The target is a GntR family transcriptional regulator from Lachnospiraceae.

Target sequence: MAVINYRDARPIYEQIADHYKQLILSGVMQEDEQMPSVRALAVELATNPNTIQKAYAELTREGFMYTVKGKGNFVAGNPNLMDRKKDELKNRLSEIRKEGAQLGIDMDALWAQTREDN

Starting nanobody, numbered sequentially rather than by an antibody scheme: QVQLQESGGGLVQAGGSLRLSCAASGRDLFILSMGWFRQAPGTEREFVAAINTISGSTYYADSVKGRFTISIDKAKNTVYLQMNSLKPEDTAVYYCAASYGLRVEKRAHYWGQGTQVTVSS

Here is the predicted structure of the unmutated complex.
Amino acid sequence: MAVINYRDARPIYEQIADHYKQLILSGVMQEDEQMPSVRALAVELATNPNTIQKAYAELTREGFMYTVKGKGNFVAGNPNLMDRKKDELKNRLSEIRKEGAQLGIDMDALWAQTREDN
Amino acid sequence: QVQLQESGGGLVQAGGSLRLSCAASGRDLFILSMGWFRQAPGTEREFVAAINTISGSTYYADSVKGRFTISIDKAKNTVYLQMNSLKPEDTAVYYCAASYGLRVEKRAHYWGQGTQVTVSS
Repeated sequence: MAVINYRDARPIYEQIADHYKQLILSGVMQEDEQMPSVRALAVELATNPNTIQKAYAELTREGFMYTVKGKGNFVAGNPNLMDRKKDELKNRLSEIRKEGAQLGIDMDALWAQTREDN
Repeated sequence: QVQLQESGGGLVQAGGSLRLSCAASGRDLFILSMGWFRQAPGTEREFVAAINTISGSTYYADSVKGRFTISIDKAKNTVYLQMNSLKPEDTAVYYCAASYGLRVEKRAHYWGQGTQVTVSS
């Protein structure tokens, strides 16, 4: 039962943060739901508490989480989060299209090949 | 997403035993707790037992302490509920649940479809 993919090139804290972002964006974890404490999560994932603190700091900075002193960390409200995720994806697609255009690749044709329901 | 499938329910005489299984498929490895709830007709769903998926810490409702044992087989992604010394009041549909929090009894994110346990007197 692997919790963290050590073969992934991303830092461990980023993998943890990305996982919670996906749970929040998909609606599985809902606004005002309490996150596990840093210490409890570090024990359960067998990782350094500083790694969890770094992941939670990234979640907070990006608007996925908020802190209430003395009570813990909680999932933040979602309307801006989806828009920000869409903007992030648009930027990645733009860079991919720019790279392909520089190589002379028909990017519309390439996109058609990636359709998952074909 | 995580899908939970219970099995092992059935009819048993009072004083008998059953072992319920809950297999998790499509499992998200950040599931930190799993557990069992039950619901008899005309009642609210009530907590039975929980286990933390990594630490193995266990929790039980008072009504089942000493009779029921929850365990996990991490290799099979399966949680078990060993139910001993069964009583007619244990008759219910038993549901498996999973949570991204440490306490599935406080917040469950996924539920199984349930398995019937009937204890005859």

Every structure and every effect on binding described here comes from computation, not experiment.

The first trial, L32I/Y100E, alters two binding loops. In CDR1, L32 packs against the target's P36, L41 and E44, while in CDR3, Y100 rests on the target's L23, V28 and M29. Predicted affinity is much lower, and the variant has no reliable pose. Isoleucine preserves the character of leucine, so the likelier cause is glutamate, whose charge would be costly to bury against a nonpolar patch.

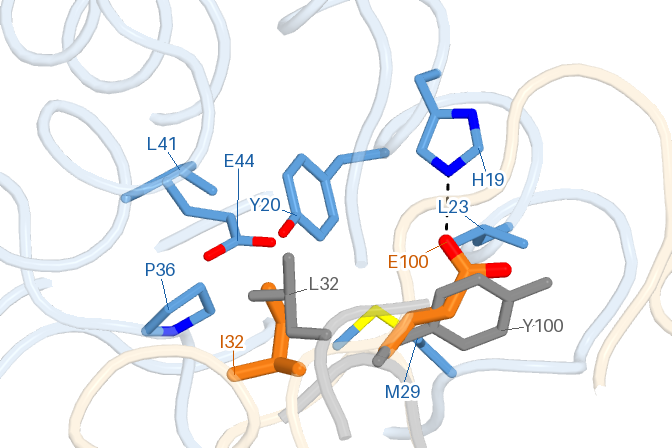
L32I/Y100E near target L23, M29, P36, L41 and E44, with old side chains in gray, new ones in orange and target residues in blue. The close-ups each come from a single predicted structure, whose polar contacts are dashed; the discussion ignores those that don't recur across predictions.

Trial 2 combines S55Y/Y100N. S55, in CDR2, only grazes the target's E44, and Y100 covers the target's L23, V28 and M29. The pair is computed to be strongly unfavorable, leaving the binder's position uncertain. A small, polar asparagine probably cannot replace the ring's broad surface, although added bulk at 55 may also contribute.

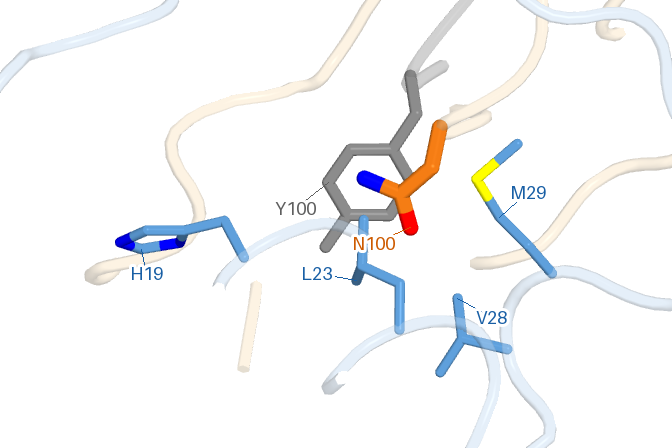
Y100N beside target H19, L23, V28 and M29.

Trial 3, D28G/F30Y, stays within CDR1. D28 hydrogen-bonds to the target's H19, and F30 sits among the target's V3, I16, H19, Y20 and L45. These mutations are predicted to impair binding, and no dependable complex emerges. Glycine gives up the hydrogen-bonding side chain, while tyrosine brings a hydroxyl into a largely hydrophobic pocket. Either could explain the loss.

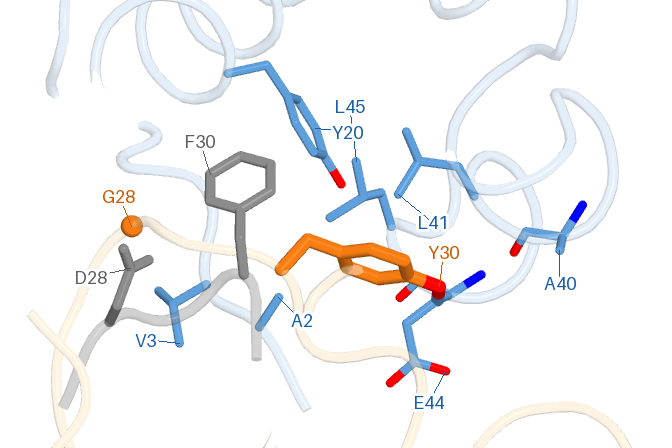
F30Y/D28G with target V3, Y20, L41, E44 and L45.

In trial 4, F30M/L32D replaces both the ring in that pocket and the leucine lying on target P36, L41 and E44. Predicted affinity falls sharply, with no trustworthy pose to inspect. Aspartate would put a negative charge near the target's acidic E44 and remove hydrophobic packing. That could be enough, so little can be concluded about methionine at 30.

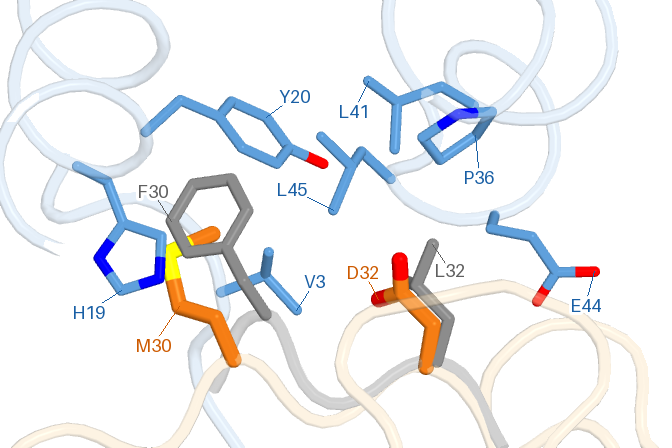
F30M/L32D laid onto the earlier design's pose, near target H19, Y20, P36, L41, E44 and L45.

Trial 5 makes the single mutation L29F, at a CDR1 residue that touches M1 and A2 at the target's N-terminus. Predicted affinity is essentially unchanged. The ring packs on target V3 instead, and the binder's R27 leaves target M1, so one set of peripheral contacts seems to be traded for another. The starting design remains the current lead.

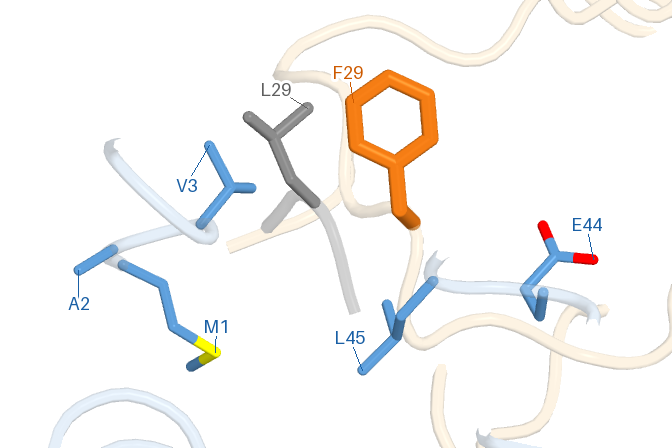
L29F near target M1, A2 and V3.

Trial 6 introduces D28Y/Y100R, replacing the hydrogen-bond partner of target H19 and the ring over target L23, V28 and M29. The combination is predicted to impair binding severely, and the model cannot place the binder with confidence. Arginine is large but charged, which plausibly suits the nonpolar patch poorly. Losing the aspartate may add to the cost.

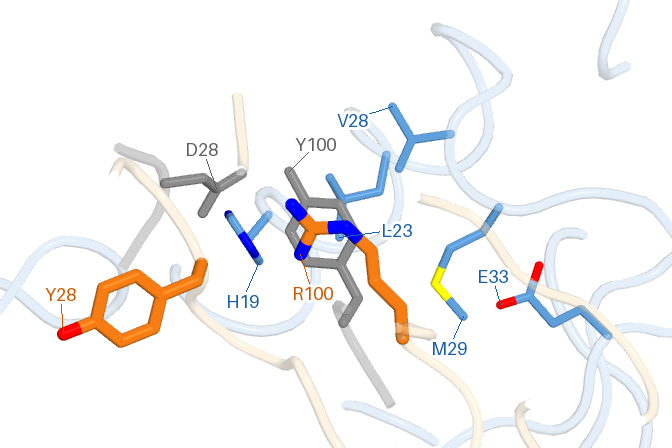
Y100R/D28Y with target H19, L23, V28 and M29.

Trial 7 is F30N/R107T. F30 occupies the pocket around target Y20 and L45, and R107, in CDR3, packs against the target's E33 and forms a salt bridge with it. The result is computed to be highly unfavorable, without a credible pose. Hydrophobic burial and a charge pair are probably lost together, and their shares cannot be separated.

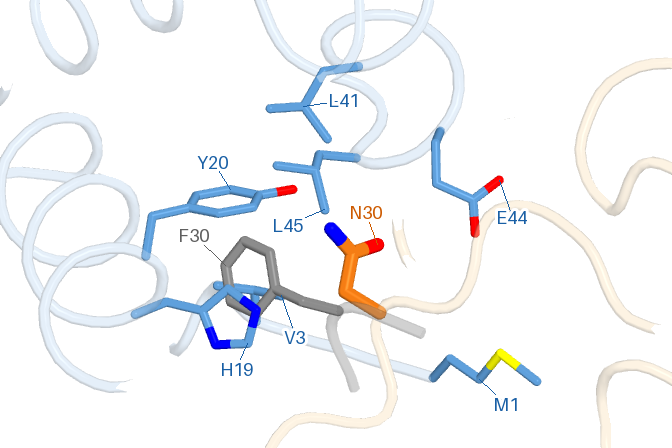
F30N among target V3, H19, Y20 and L45.

Trial 8 pairs L32I/N52R. L32 lies on target P36, L41 and E44, and N52, in CDR2, hydrogen-bonds to that same glutamate. Predicted affinity is higher, and the variant becomes the current lead. I32 keeps contact with target P36 and E44, and R52 packs along E44, although the binder's R27 and Y100 lose target M1 and M29, respectively. A long, positive side chain beside a glutamate is a plausible source of the gain, but neither mutation is tested alone. The tolerance of I32 here also points to Y100E as the problem in trial 1.

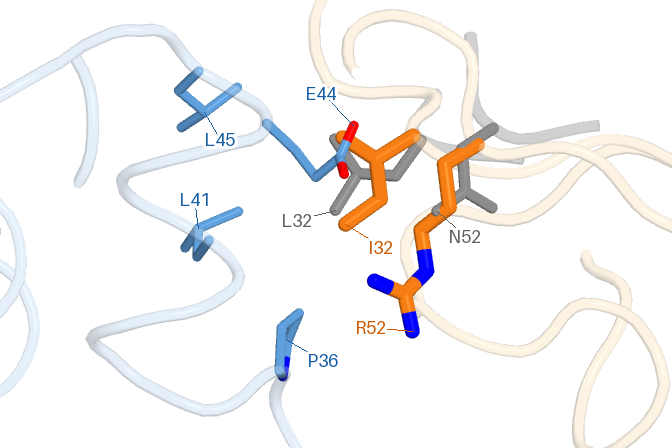
L32I/N52R with target P36, L41, E44 and L45.

Trial 9 applies F30K/Y100I to this lead, in which F30 contacts target I16, H19, Y20 and L45, and Y100 contacts target L23 and V28. Predicted affinity is far lower, and no convincing pose is found. Lysine would carry a charge into the hydrophobic pocket, while isoleucine, though nonpolar, lacks the reach and flat face of tyrosine.

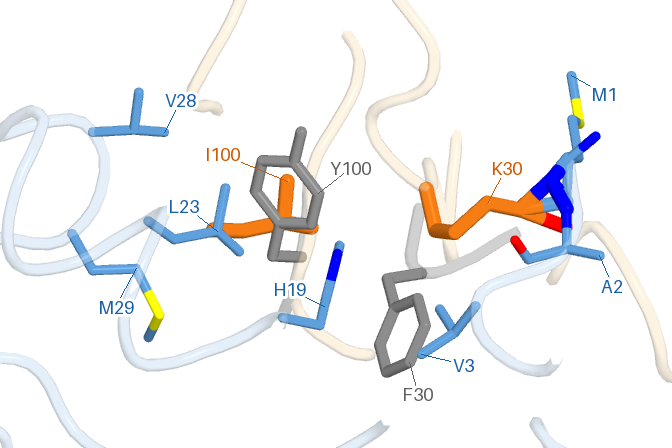
F30K/Y100I near target V3, H19, L23, V28 and M29.

Trial 10 tests S55P alone. In the current lead, S55 hydrogen-bonds to target E44 through both backbone and side chain. The mutation is computed to be unfavorable. Proline makes no lasting contact, and the interface shifts. The binder's L29, T53 and I54 pick up target L45, E44 and V43, respectively, while D28, R52 and L102 lose target H19, E44 and A40. Proline has neither an amide hydrogen nor a hydroxyl to donate, which probably explains the loss.

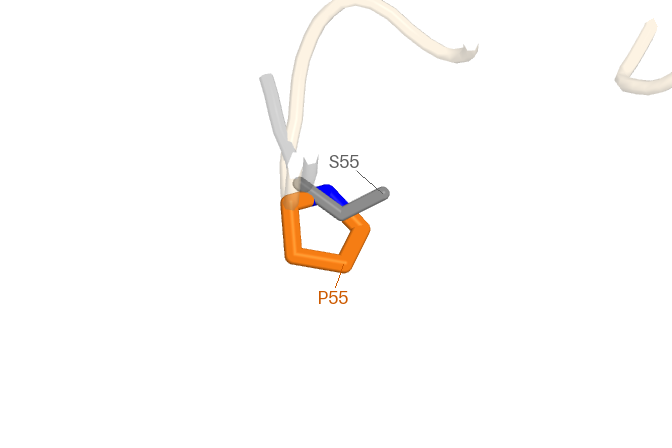
S55P with the old binder laid onto the new pose and no target residue near enough to draw.

Trial 11 makes only F30L, exchanging the ring that packs on target I16, H19, Y20 and L45. This is predicted to improve binding, and the current lead now carries F30L/L32I/N52R. Leucine keeps target H19, Y20 and L45 and touches V3 in place of I16. Elsewhere, the binder's R27 gains a backbone-to-backbone hydrogen bond with target M1, I32 reaches target L41, and Y100 recovers target M29. A smaller side chain that is still hydrophobic may let the neighboring residues settle more closely.

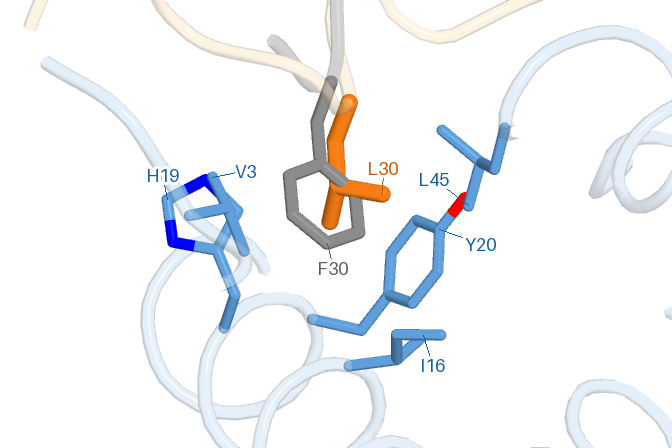
F30L among target V3, I16, H19, Y20 and L45.

In trial 12, R27Q/Y100A changes a residue whose backbone pairs with target M1 and A2, along with the tyrosine on target L23, V28 and M29. Predicted affinity is lower. Q27 has no persistent contact, and A100 makes only a backbone hydrogen bond to target Y20. The binder's I31, M34 and T53 now touch target M1, while D28, L30 and I32 lose target H19, L45 and P36, respectively. Removing the ring may unseat the wider interface, though R27Q could share responsibility.

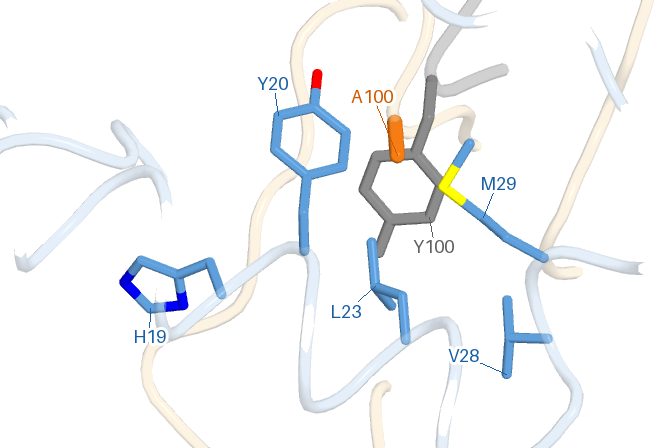
Y100A with target H19, Y20, L23, V28 and M29.

Trial 13 changes adjacent CDR3 residues with G101L/L102A. G101 has no stable contact with the target, whereas L102 packs on its P36 and A40. The pair is computed to be very unfavorable, and the pose becomes unreliable. Alanine would shorten a hydrophobic contact, and leucine at 101 may crowd the interface or disturb a loop shape that needs glycine.

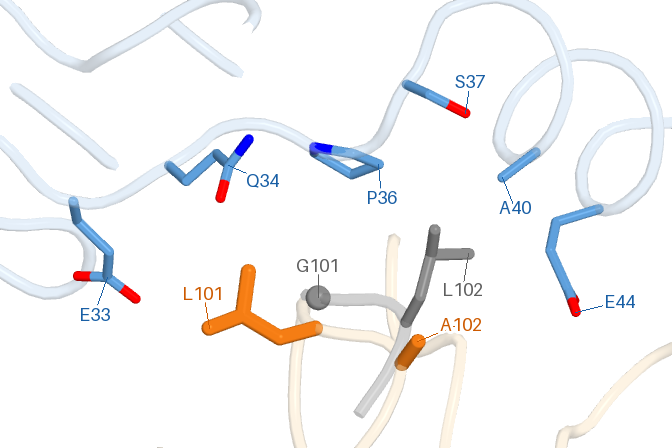
L102A/G101L near target E33, P36, S37, A40 and E44.

Trial 14, R52Y/S55A, concerns two partners of target E44. In the current lead, R52 both packs on it and forms a salt bridge, and S55 hydrogen-bonds to it. Predicted affinity drops steeply, with no well-defined complex. Removing the positive charge and the serine hydroxyl together probably leaves the glutamate poorly complemented.

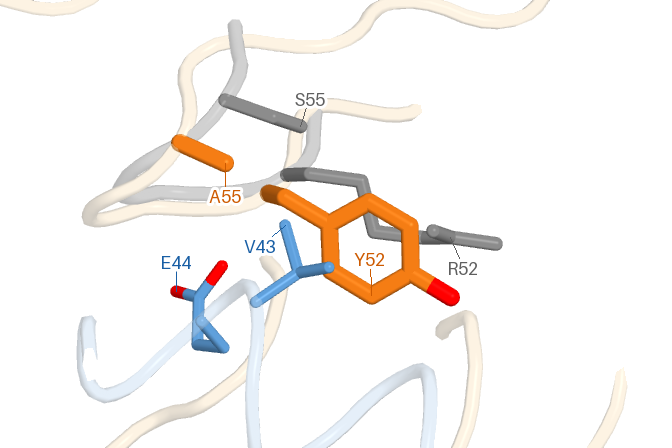
S55A/R52Y beside target V43 and E44.

Trial 15 joins L29F/R52V. L29 now only brushes target V3, I4 and L45, while R52 holds its salt bridge to target E44. The mutations are predicted to impair binding. F29 packs on target V3, I4 and H19, and V52 touches E44 but cannot pair with its charge. The binder's R27, D28 and L30 also lose target M1, H19 and V3, respectively. Since L29F alone was neutral in the starting design, losing the arginine is the more likely cause.

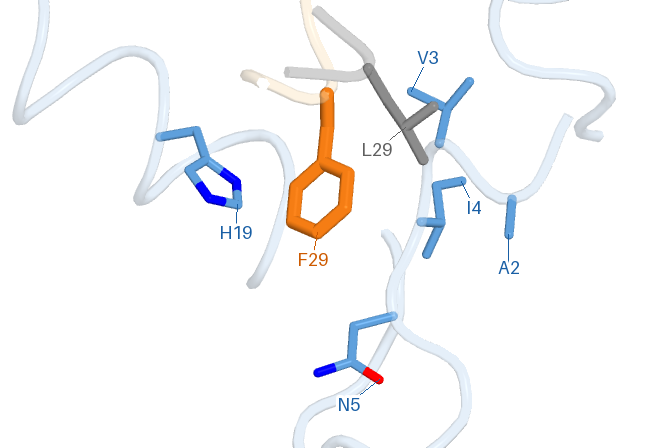
L29F with target A2, V3, I4 and H19.

Trial 16 combines L29F/I54G, replacing the same loosely engaged leucine and a CDR2 isoleucine that packs on target E44. The combination is computed to be favorable and becomes the current lead. F29 lies against target I16 and H19, and the backbone of G54 hydrogen-bonds to E44, although the binder's R27 and L30 lose target M1 and V3, respectively. The ring may use space left by F30L, and glycine may let CDR2 present its backbone to the carboxylate. Neither mutation can be credited separately.

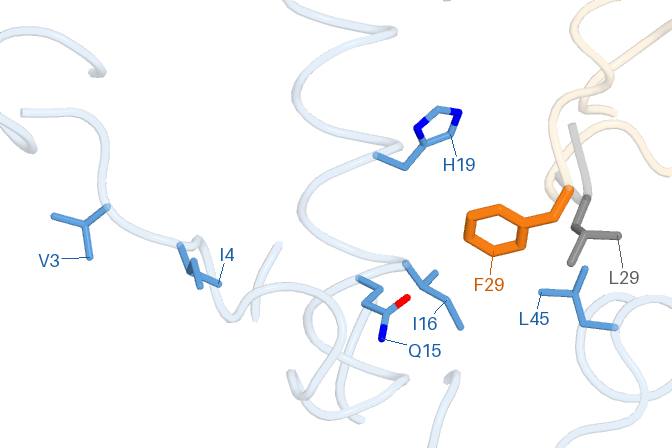
L29F near target V3, Q15, I16, H19 and L45.

Trial 17 is L30F/R52F. L30 packs on target H19, Y20 and L45, and R52 lies along target E44. Predicted affinity is lower. F30 adds target I16 to its contacts just as the binder's F29 loses it, suggesting that the rings compete for space. F52 still packs on E44 but offers no complementary charge, so both mutations may contribute.

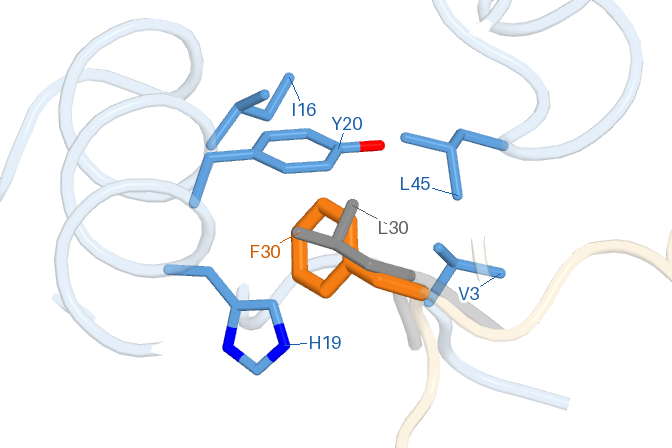
L30F among target V3, I16, H19, Y20 and L45.

Trial 18, L30Q/S55F, replaces the leucine on target H19, Y20 and L45 and the serine that hydrogen-bonds to target E44. It is predicted to impair binding greatly. Q30 hydrogen-bonds to H19 and packs on H19 and Y20 but no longer touches L45, and the binder's D28 stops packing on H19. F55 contacts target V43 and keeps the backbone bond to E44, but loses the side-chain bond. The new contacts apparently cannot repay the lost hydrophobic burial and hydroxyl.

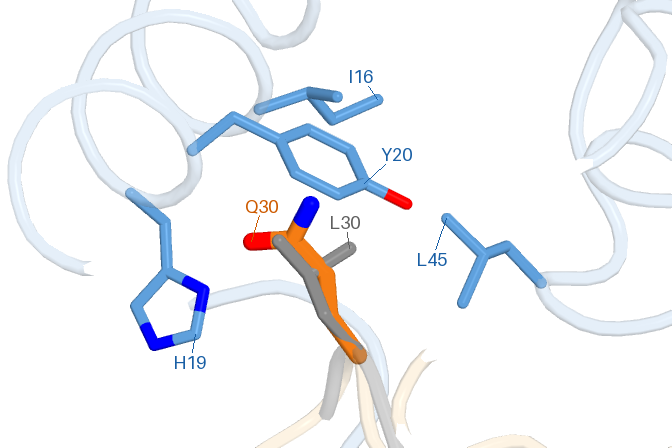
L30Q with target I16, H19, Y20 and L45.

The best design overall is that of trial 16, carrying L29F/F30L/L32I/N52R/I54G. Its modelled interface is confident, and its predicted affinity is much higher than that of the starting nanobody.

Final sequence: QVQLQESGGGLVQAGGSLRLSCAASGRDFLIISMGWFRQAPGTEREFVAAIRTGSGSTYYADSVKGRFTISIDKAKNTVYLQMNSLKPEDTAVYYCAASYGLRVEKRAHYWGQGTQVTVSS

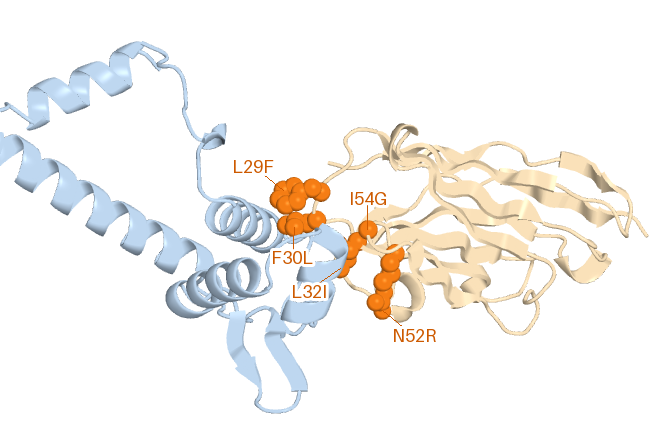
The final complex, with the target in pale blue, the binder in pale orange and the side chains that differ from the start as orange spheres.

Against this target, the predictions favor hydrophobic CDR1 side chains on the helical surface. Binder position 30 fits against target H19, Y20 and L45, with leucine preferred to phenylalanine. Beside it, F29 covers target I16 and H19, D28 hydrogen-bonds to H19, and I32 lies on target P36, L41 and E44.

Around the target's E44, they favor a positive side chain and hydrogen-bond donors in CDR2: arginine at 52, the backbone of glycine at 54, and serine at 55. In CDR3, they favor keeping Y100 over target L23, V28 and M29, glycine at 101, and L102 on target P36 and A40. The binder's R107 and H109 engage target V28 and E33, with R107 supplying a salt bridge.

The predictions argue against strongly polar or charged residues at binder positions 30 and 100, an acid at 32, hydrophobic replacements for R52, and proline at 55. Most of these warnings rest on paired mutations, so they are less certain than the isolated predicted effects of F30L and S55P.